# Sequence variants of a minibinder against a Staphylococcaceae protein

The starting design is a helical minibinder of 74 residues, modelled against a putative transcriptional regulator from Staphylococcaceae.

Target sequence: MAEDRRVRKSKTAIKQAFIQLLSEKNIEHITIQQISDLADVNRGTFYLNFEDKYVLLEEMENEKIVEIKSYLDISQLDLSNKTVEEFMQEFSNLVIKKVLEHINENLAFYQVILGMGRKSMIEEQIFGMINKNITYLIGDNETVFGIPIDYYLSYVSGSMFSMITYWVNDSDRVSVDDLVQYVLKIATTGPLSILKQLVDERGN

Starting design: SESERELKRLKGRAIYYAMLYAGGQEVPVSDVEKLIREIEELIERNPDDPDIRSRANDVKGFAKDLLKKVKERQ

Co-folded model of the target and the binder:
Amino acid sequence: MAEDRRVRKSKTAIKQAFIQLLSEKNIEHITIQQISDLADVNRGTFYLNFEDKYVLLEEMENEKIVEIKSYLDISQLDLSNKTVEEFMQEFSNLVIKKVLEHINENLAFYQVILGMGRKSMIEEQIFGMINKNITYLIGDNETVFGIPIDYYLSYVSGSMFSMITYWVNDSDRVSVDDLVQYVLKIATTGPLSILKQLVDERGN
Amino acid sequence: SESERELKRLKGRAIYYAMLYAGGQEVPVSDVEKLIREIEELIERNPDDPDIRSRANDVKGFAKDLLKKVKERQ
């Protein structure tokens, strides 16, 4: 059943207020009254939409997860009548760039979520989507070059999250376009192969 | 189906080789030629499935463009 317009506006105001408060203090110290006051709604309106602040956080994470999933499924990419260059440009623009633009457009949310501790629901779901994409590329193999698949996926997912976490908290963060280039270069070349290219250039 | 699984596998391999090429990694001509032959075999095994044949031909066209590019880099 579709939500009415008034309910959607109230939910949006509540979510925006919650993100602002989360940027200032720990979730444990945020009250429903503080959220309601900042959102310009009464407490009754908050409870009509959310059972508590933790349900609110969970719903906000789920919304972001749904959005990211639509960008991360490379099995949906279309190869029809495309050159390699056209595909790589489309992949960059539709998968990598869209994910990073989404993060940049929701920077305050991601700064909070990626800084909250060891575990987040969104991190776990992104790991699952990365696993799905890699499995699509390499099939049902249990190893990649003799490396058990779970070790390989742990490395890939961990390195990507580390780079993104650094980027969102960097006060001099590079542009989305530059970060896309860095992600693509590392993902398609490999860290040691990139270093080898640097060493080879010095030898000239 | 078995043919659907094979098509997904071949498509994934084509994308993987394209990513290697784009990253400046060597992609052996023989590997791309083998991929194309496997795609052609899938097409031949599915004479009565226009959907599989159409999608497999799309992957083949992409792989042929990749083959051209790999050869030019040498």
């Amino acid at each position: 059943m579709a939500e009415d317009r008034r309910v959607r506006k109230s939910k949006t105001a509540i979510k925006q207020a919650f993100i602002q408060l989360l940027s200032e203090k720990n979730i444990e110290h945020i009250t429903i009254q503080q959220i309601s006051d900042l959102a310009d709604v009464n407490r009754g309106t908050f409870y009509l939409n959310f059972e508590d602040k933790y349900v609110l956080l969970e719903e906000m994470e789920n919304e972001k997860i749904v959005e990211i999933k639509s960008y991360l499924d490379i099995s949906q990419l279309d190869l029809s009548n495309k050159t390699v260059e056209e595909f790589m440009q489309e992949f960059s623009n539709l998968v990598i760039k869209k994910v990073l633009e989404h993060i940049n457009e929701n920077l305050a949310f991601y700064q909070v979520i990626l800084g909250m501790g060891r575990k987040s629901m969104i991190e776990e779901q992104i790991f699952g989507m990365i696993n799905k994409n890699i499995t699509y590329l390499i099939g049902d193999n249990e190893t990649v070059f003799g490396i058990p698949i779970d070790y390989y996926l742990s490395y890939v997912s961990g390195s990507m999250f580390s780079m993104i976490t650094y980027w969102v908290n960097d006060s001099d963060r590079v542009s989305v376009d530059d970060l896309v280039q860095y992600v693509l270069k590392i993902a398609t070349t490999g860290p040691l192969s990139i270093l080898k290219q640097l060493v080879d250039e010095r030898g000239n | 189906s078995e043919s659907e699984r094979e098509l997904k596998r071949l498509k994934g391999r084509a994308i993987y080789y394209a990513m290697l090429y784009a990253g400046g990694q060597e992609v052996p001509v023989s590997d791309v030629e083998k991929l194309i032959r496997e795609i052609e075999e899938l097409i031949e095994r599915n004479p009565d499935d226009p959907d599989i044949r159409s999608r497999a031909n799309d992957v083949k066209g992409f792989a042929k463009d990749l083959l051209k590019k790999v050869k030019e880099r040498q």

The binder presents its first and third helices to the target. The first lies along a largely hydrophobic surface that includes target residues F87, M88, F91, Y136 and L137, while the third meets the target's loop around L79 and the adjoining helix at V84 and E85.

All structures and substitution effects described here are computed, not measured. Each candidate derives from the template, the best design up to that point, and is compared with it.

## 1. F62Q

Binder residue F62, in helix 3, rests against the target's L79, T83, V84 and F87. Bearing the F62Q substitution, the binder is predicted to bind far less strongly. No reliable pose emerges, but a polar amide is probably ill suited to this hydrophobic patch.

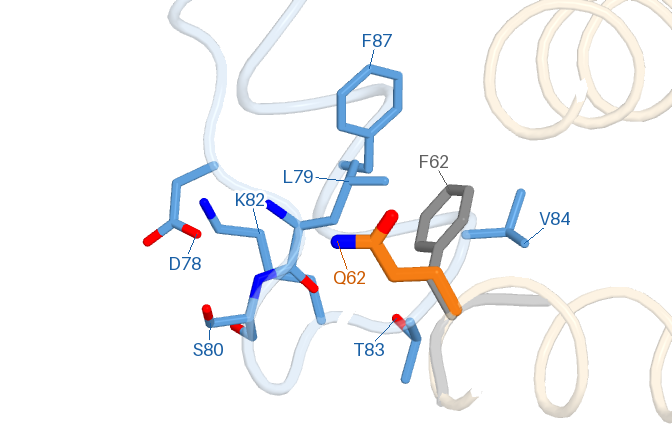
F62Q laid onto the earlier pose near target L79, V84 and F87, with the old side chain gray, the new one orange and target residues blue. Here and below, any dashes link polar atoms that lie close in one sampled model; some don't hold up in repeat predictions, and the text doesn't count them.

## 2. K8Y

In helix 1, K8 lies against target Y136. In the K8Y variant, predicted recognition of the target improves, and this candidate becomes the template. The tyrosine touches both Y136 and S75, suggesting that a broad ring covers this surface better. Elsewhere, binder A18 gains contact with target V84, and binder D58 loses its hydrogen bond to target S80.

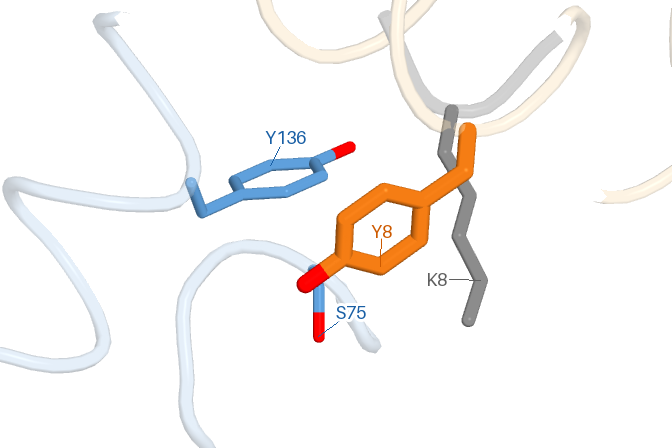
K8Y beside target S75 and Y136.

## 3. G12V + I15V

The backbone of binder G12 hydrogen-bonds to target Y136, while I15 nestles among target I74, L79, F87, Y136 and L137. With G12V + I15V, the modelled complex seems far more loosely bound. Its geometry is uncertain; valine could crowd position 12, underfill the space at 15, or both.

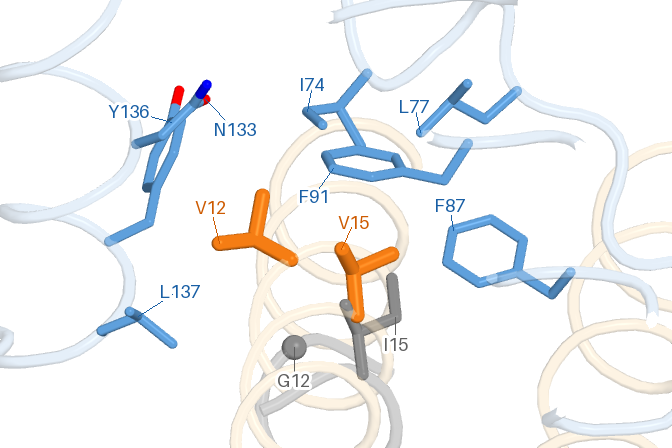
G12V + I15V among target I74, F87, Y136 and L137.

## 4. F62M

Methionine replaces the binder ring that contacts target L79, T83, V84 and F87. Against the target, F62M is expected to make a far worse binder. The candidate cannot be placed reliably, but the result suggests that hydrophobicity alone is insufficient and that the ring's shape matters.

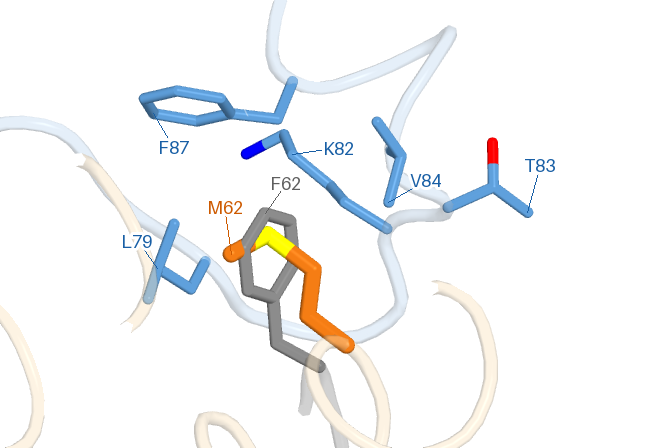
F62M near target L79, T83, V84 and F87.

## 5. Y8L

The template's Y8 spans target S75 and Y136. Y8L leaves the binder's predicted hold looser. Leucine makes a backbone hydrogen bond to Y136 but lacks the ring's packing, which may explain the decline. Binder G23 and Q25 also lose their hydrogen bonds to target T189.

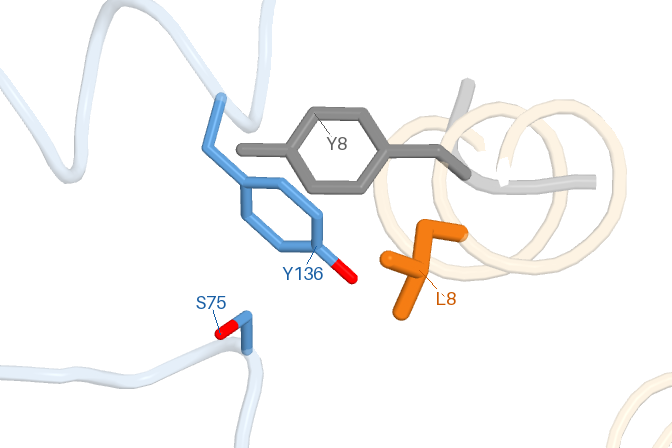
Y8L beside target S75 and Y136.

## 6. Y8R + L20F

Binder Y8 covers target S75 and Y136, whereas L20 only grazes target T188. Bearing Y8R + L20F, the binder is predicted to bind less strongly. Arginine retains Y136 but not S75, and F20 merely brushes target F145. Reduced coverage at position 8 is a plausible cause, although the substitutions are not tested separately.

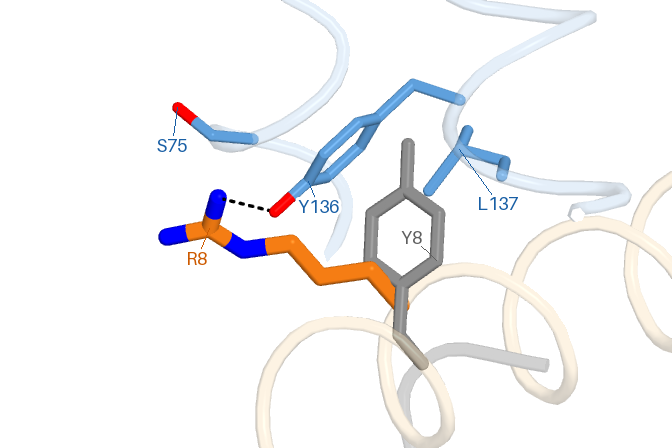
Y8R near target S75, Y136 and L137.

## 7. G12I

Binder G12, which has no side chain, hydrogen-bonds through its backbone to target Y136. In the G12I variant, computed recognition is far poorer than in the template. Isoleucine reaches target I74, Y136 and L137, but the hydrogen bond disappears and binder I15 loses contact with L137. Added bulk probably prevents the helix from seating closely.

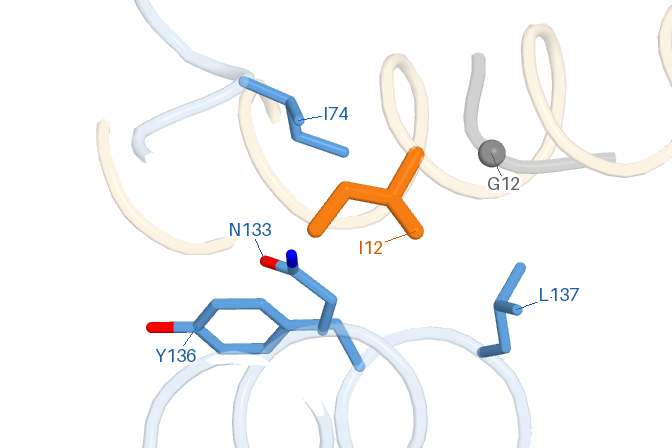
G12I among target I74, N133, Y136 and L137.

## 8. Y8Q + A22Y

In the template, Y8 touches target S75 and Y136, and A22 touches target M88. With Y8Q + A22Y, the modelled complex seems about as tightly bound, and the template is retained. Q8 lies against Y136 and hydrogen-bonds to it, Y22 reaches target L184 as well as M88, and binder G12 loses its bond to Y136. The substitutions may be individually neutral or may offset each other.

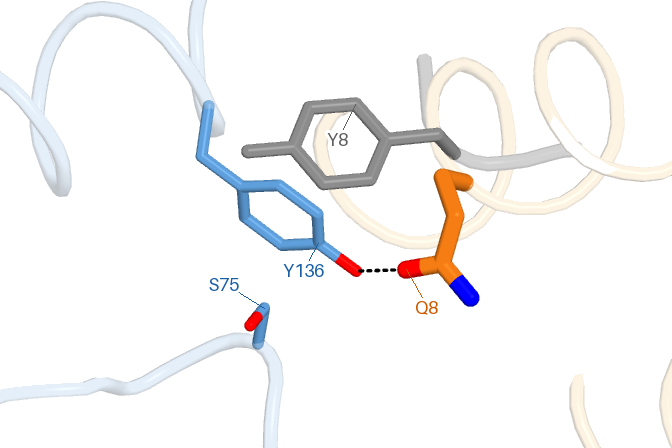
Y8Q beside target S75 and Y136.

## 9. Y16L + L66V

Y16 in helix 1 contacts target L137, and L66 in helix 3 contacts target V84. Y16L + L66V makes for a far better binder in the prediction, and both are carried into the template. Each smaller residue keeps its partner, while binder G23 loses its bond to target T189 and binder K69 its packing against target V84 and E85. These contacts do not explain the gain. Less bulk may ease the fit, but neither substitution can be credited alone.

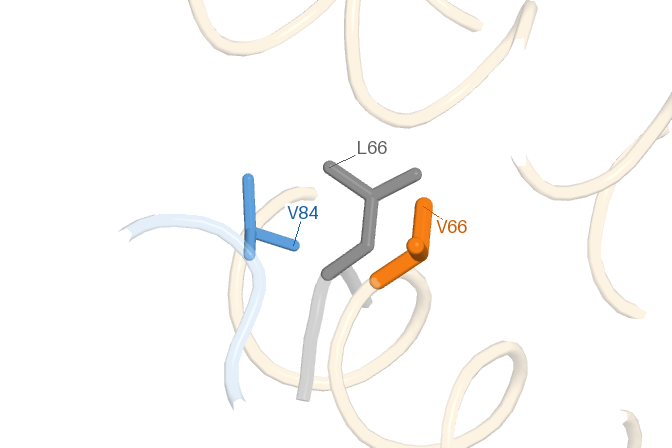
L66V beside target V84.

## 10. I15K + G23A

Binder I15 sits among target I74, L79, F87 and L137, while G23 scarcely reaches target T188. I15K + G23A leaves the computed hold looser than the new template's. K15 hydrogen-bonds to target Y136 and the backbones of I74 and L77, and A23 settles against T188. Binder K11, however, loses its contacts with target S75, L77 and L79. The new lysine may displace this neighbour while bringing charge into a hydrophobic site, though A23 could also contribute.

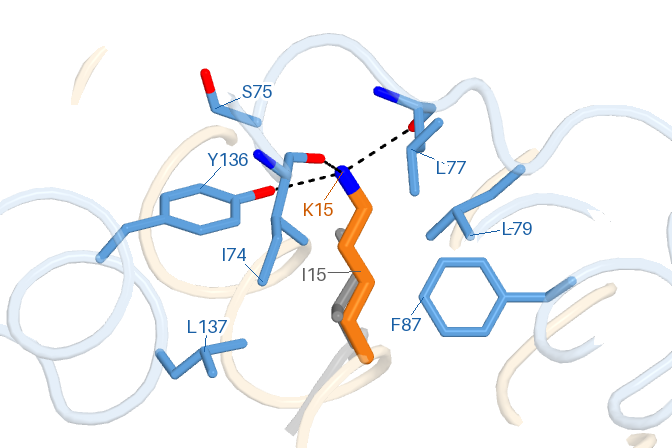
I15K among target I74, L77, L79, F87 and Y136.

## 11. K11L + D65S

Binder K11 hydrogen-bonds to the target backbone at S75 and L77 and leans on L79. Binder D65 touches target T83 and bonds to the V84 backbone, near the similarly charged E85. Bearing K11L + D65S, the binder is expected to bind far less strongly. No dependable pose results, and lost hydrogen bonds at either position could be responsible.

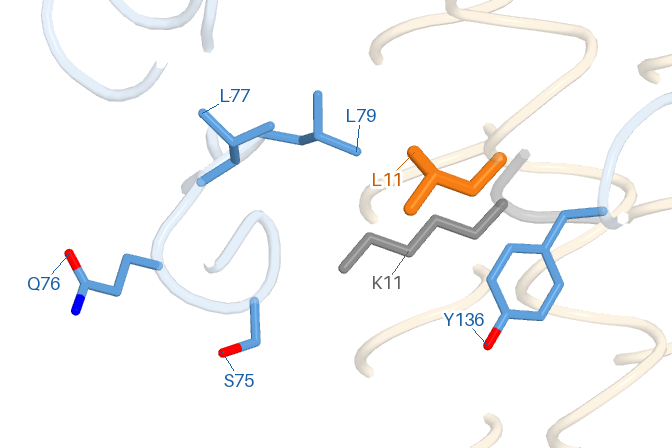
K11L near target S75, L77 and L79.

## 12. D58Q + F62E

Binder D58 touches target S80 near the acidic D78, and F62 occupies the target patch around L79 and F87. In the D58Q + F62E variant, predicted recognition is far poorer. The binding geometry is unresolved, but any relief of repulsion at 58 is probably outweighed by placing a carboxylate against hydrophobic residues.

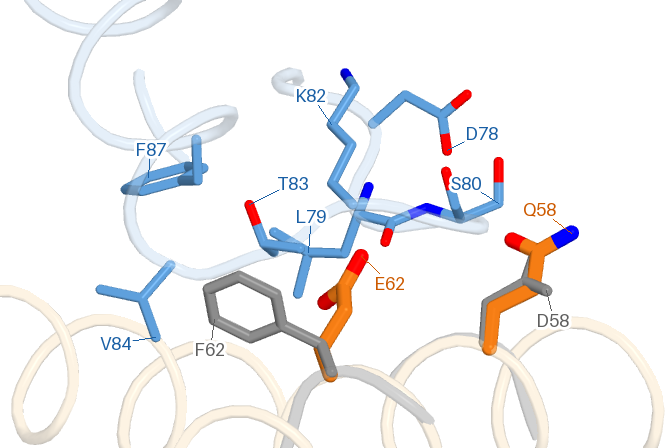
D58Q + F62E laid onto the earlier pose near target D78, L79, S80 and F87.

## 13. G23H

At the end of helix 1, G23 makes only glancing contact with target T188. With G23H, the modelled complex seems more loosely bound. Histidine rests on T188 and binder M19 gains target L137, so the contacts offer no explanation. Glycine may allow a backbone conformation that suits the helix end.

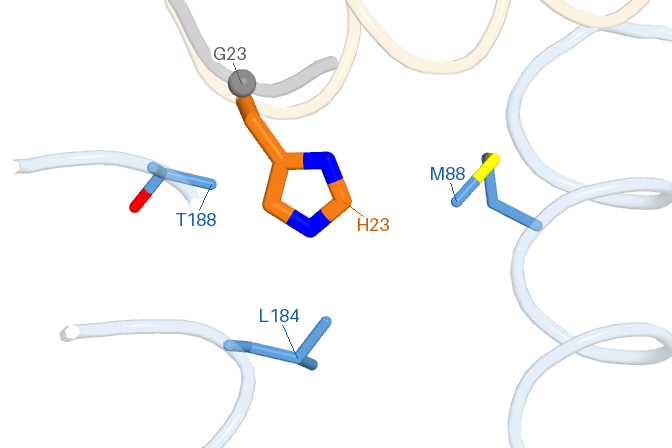
G23H near target M88, L184 and T188.

## 14. K11L

Here the binder lysine that bonds to the backbones of target S75 and L77 is replaced on its own. K11L makes for a far worse predicted binder. Leucine preserves contact with target L79 but cannot donate those hydrogen bonds. Binder G12 also loses its bond to target Y136, and I15 parts from target L79 and L137, suggesting that the lysine anchors this stretch of helix.

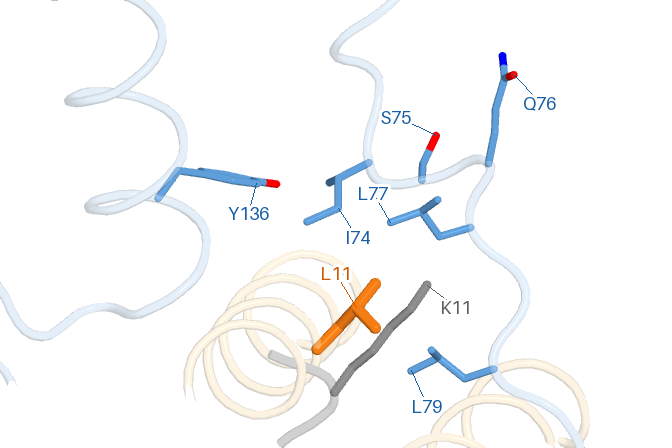
K11L among target S75, L77, L79 and Y136.

## 15. F62W

Tryptophan enlarges the binder ring that meets target L79, T83, V84 and F87. F62W leaves the predicted hold far looser. W62 trades T83 for target K82, whose backbone it hydrogen-bonds. Binder D58 exchanges packing for a hydrogen bond at target S80, and G12 loses its bond to target Y136. The larger ring probably shifts the binder's seating.

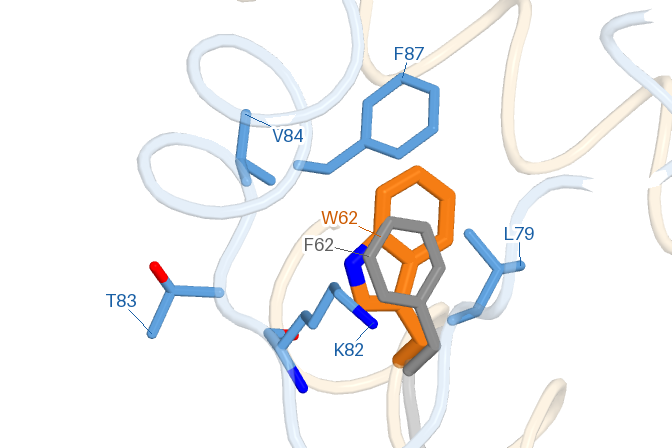
F62W among target L79, K82, V84 and F87.

## 16. G23S + D65Y

Binder G23 skims target T188, while D65 contacts target T83 and hydrogen-bonds to the V84 backbone. Bearing G23S + D65Y, the binder is computed to bind far less strongly. S23 meets T188, and Y65 lies over T83 and V84 and bonds to target E85. The backbone bond, which may cap the target helix, is lost, although serine could share responsibility for the decline.

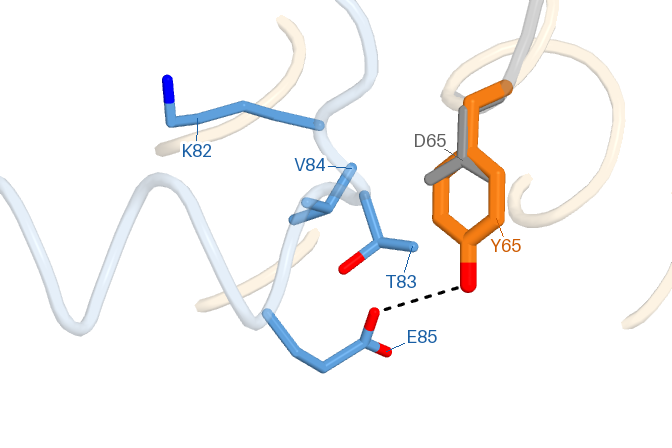
D65Y near target T83, V84 and E85.

## The final design and the target's preferences

The best design carries K8Y + Y16L + L66V. Its interface is modelled with confidence, and it is predicted to bind far better than the starting design.

Final design: SESERELYRLKGRAILYAMLYAGGQEVPVSDVEKLIREIEELIERNPDDPDIRSRANDVKGFAKDVLKKVKERQ

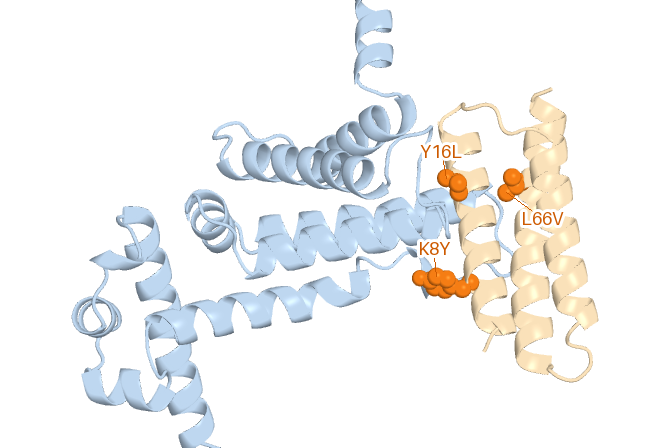
The final complex, with the target pale blue, the binder pale orange and the side chains of K8Y + Y16L + L66V as orange spheres.

The predictions favor a hydrophobic centre of closely matched size, with binder I15, M19 and F62 covering the target surface around L79, F87 and M88. Position 62 prefers phenylalanine to glutamine, methionine or tryptophan. Around this centre, the binder needs lysine at 11 to engage the target backbone and glycine at 12 for a close approach. Aspartate at 65 appears worth retaining, though it is changed only in pairs.

Tyrosine at 8 is favored over lysine or leucine beside target Y136, and the smaller aliphatic L16 and V66 are favored together. The predictions argue against bulk at 12 or 23 and, less directly, against charge at 15 or 62. New contacts appear to offer little when they come at the cost of existing backbone hydrogen bonds or snug hydrophobic packing.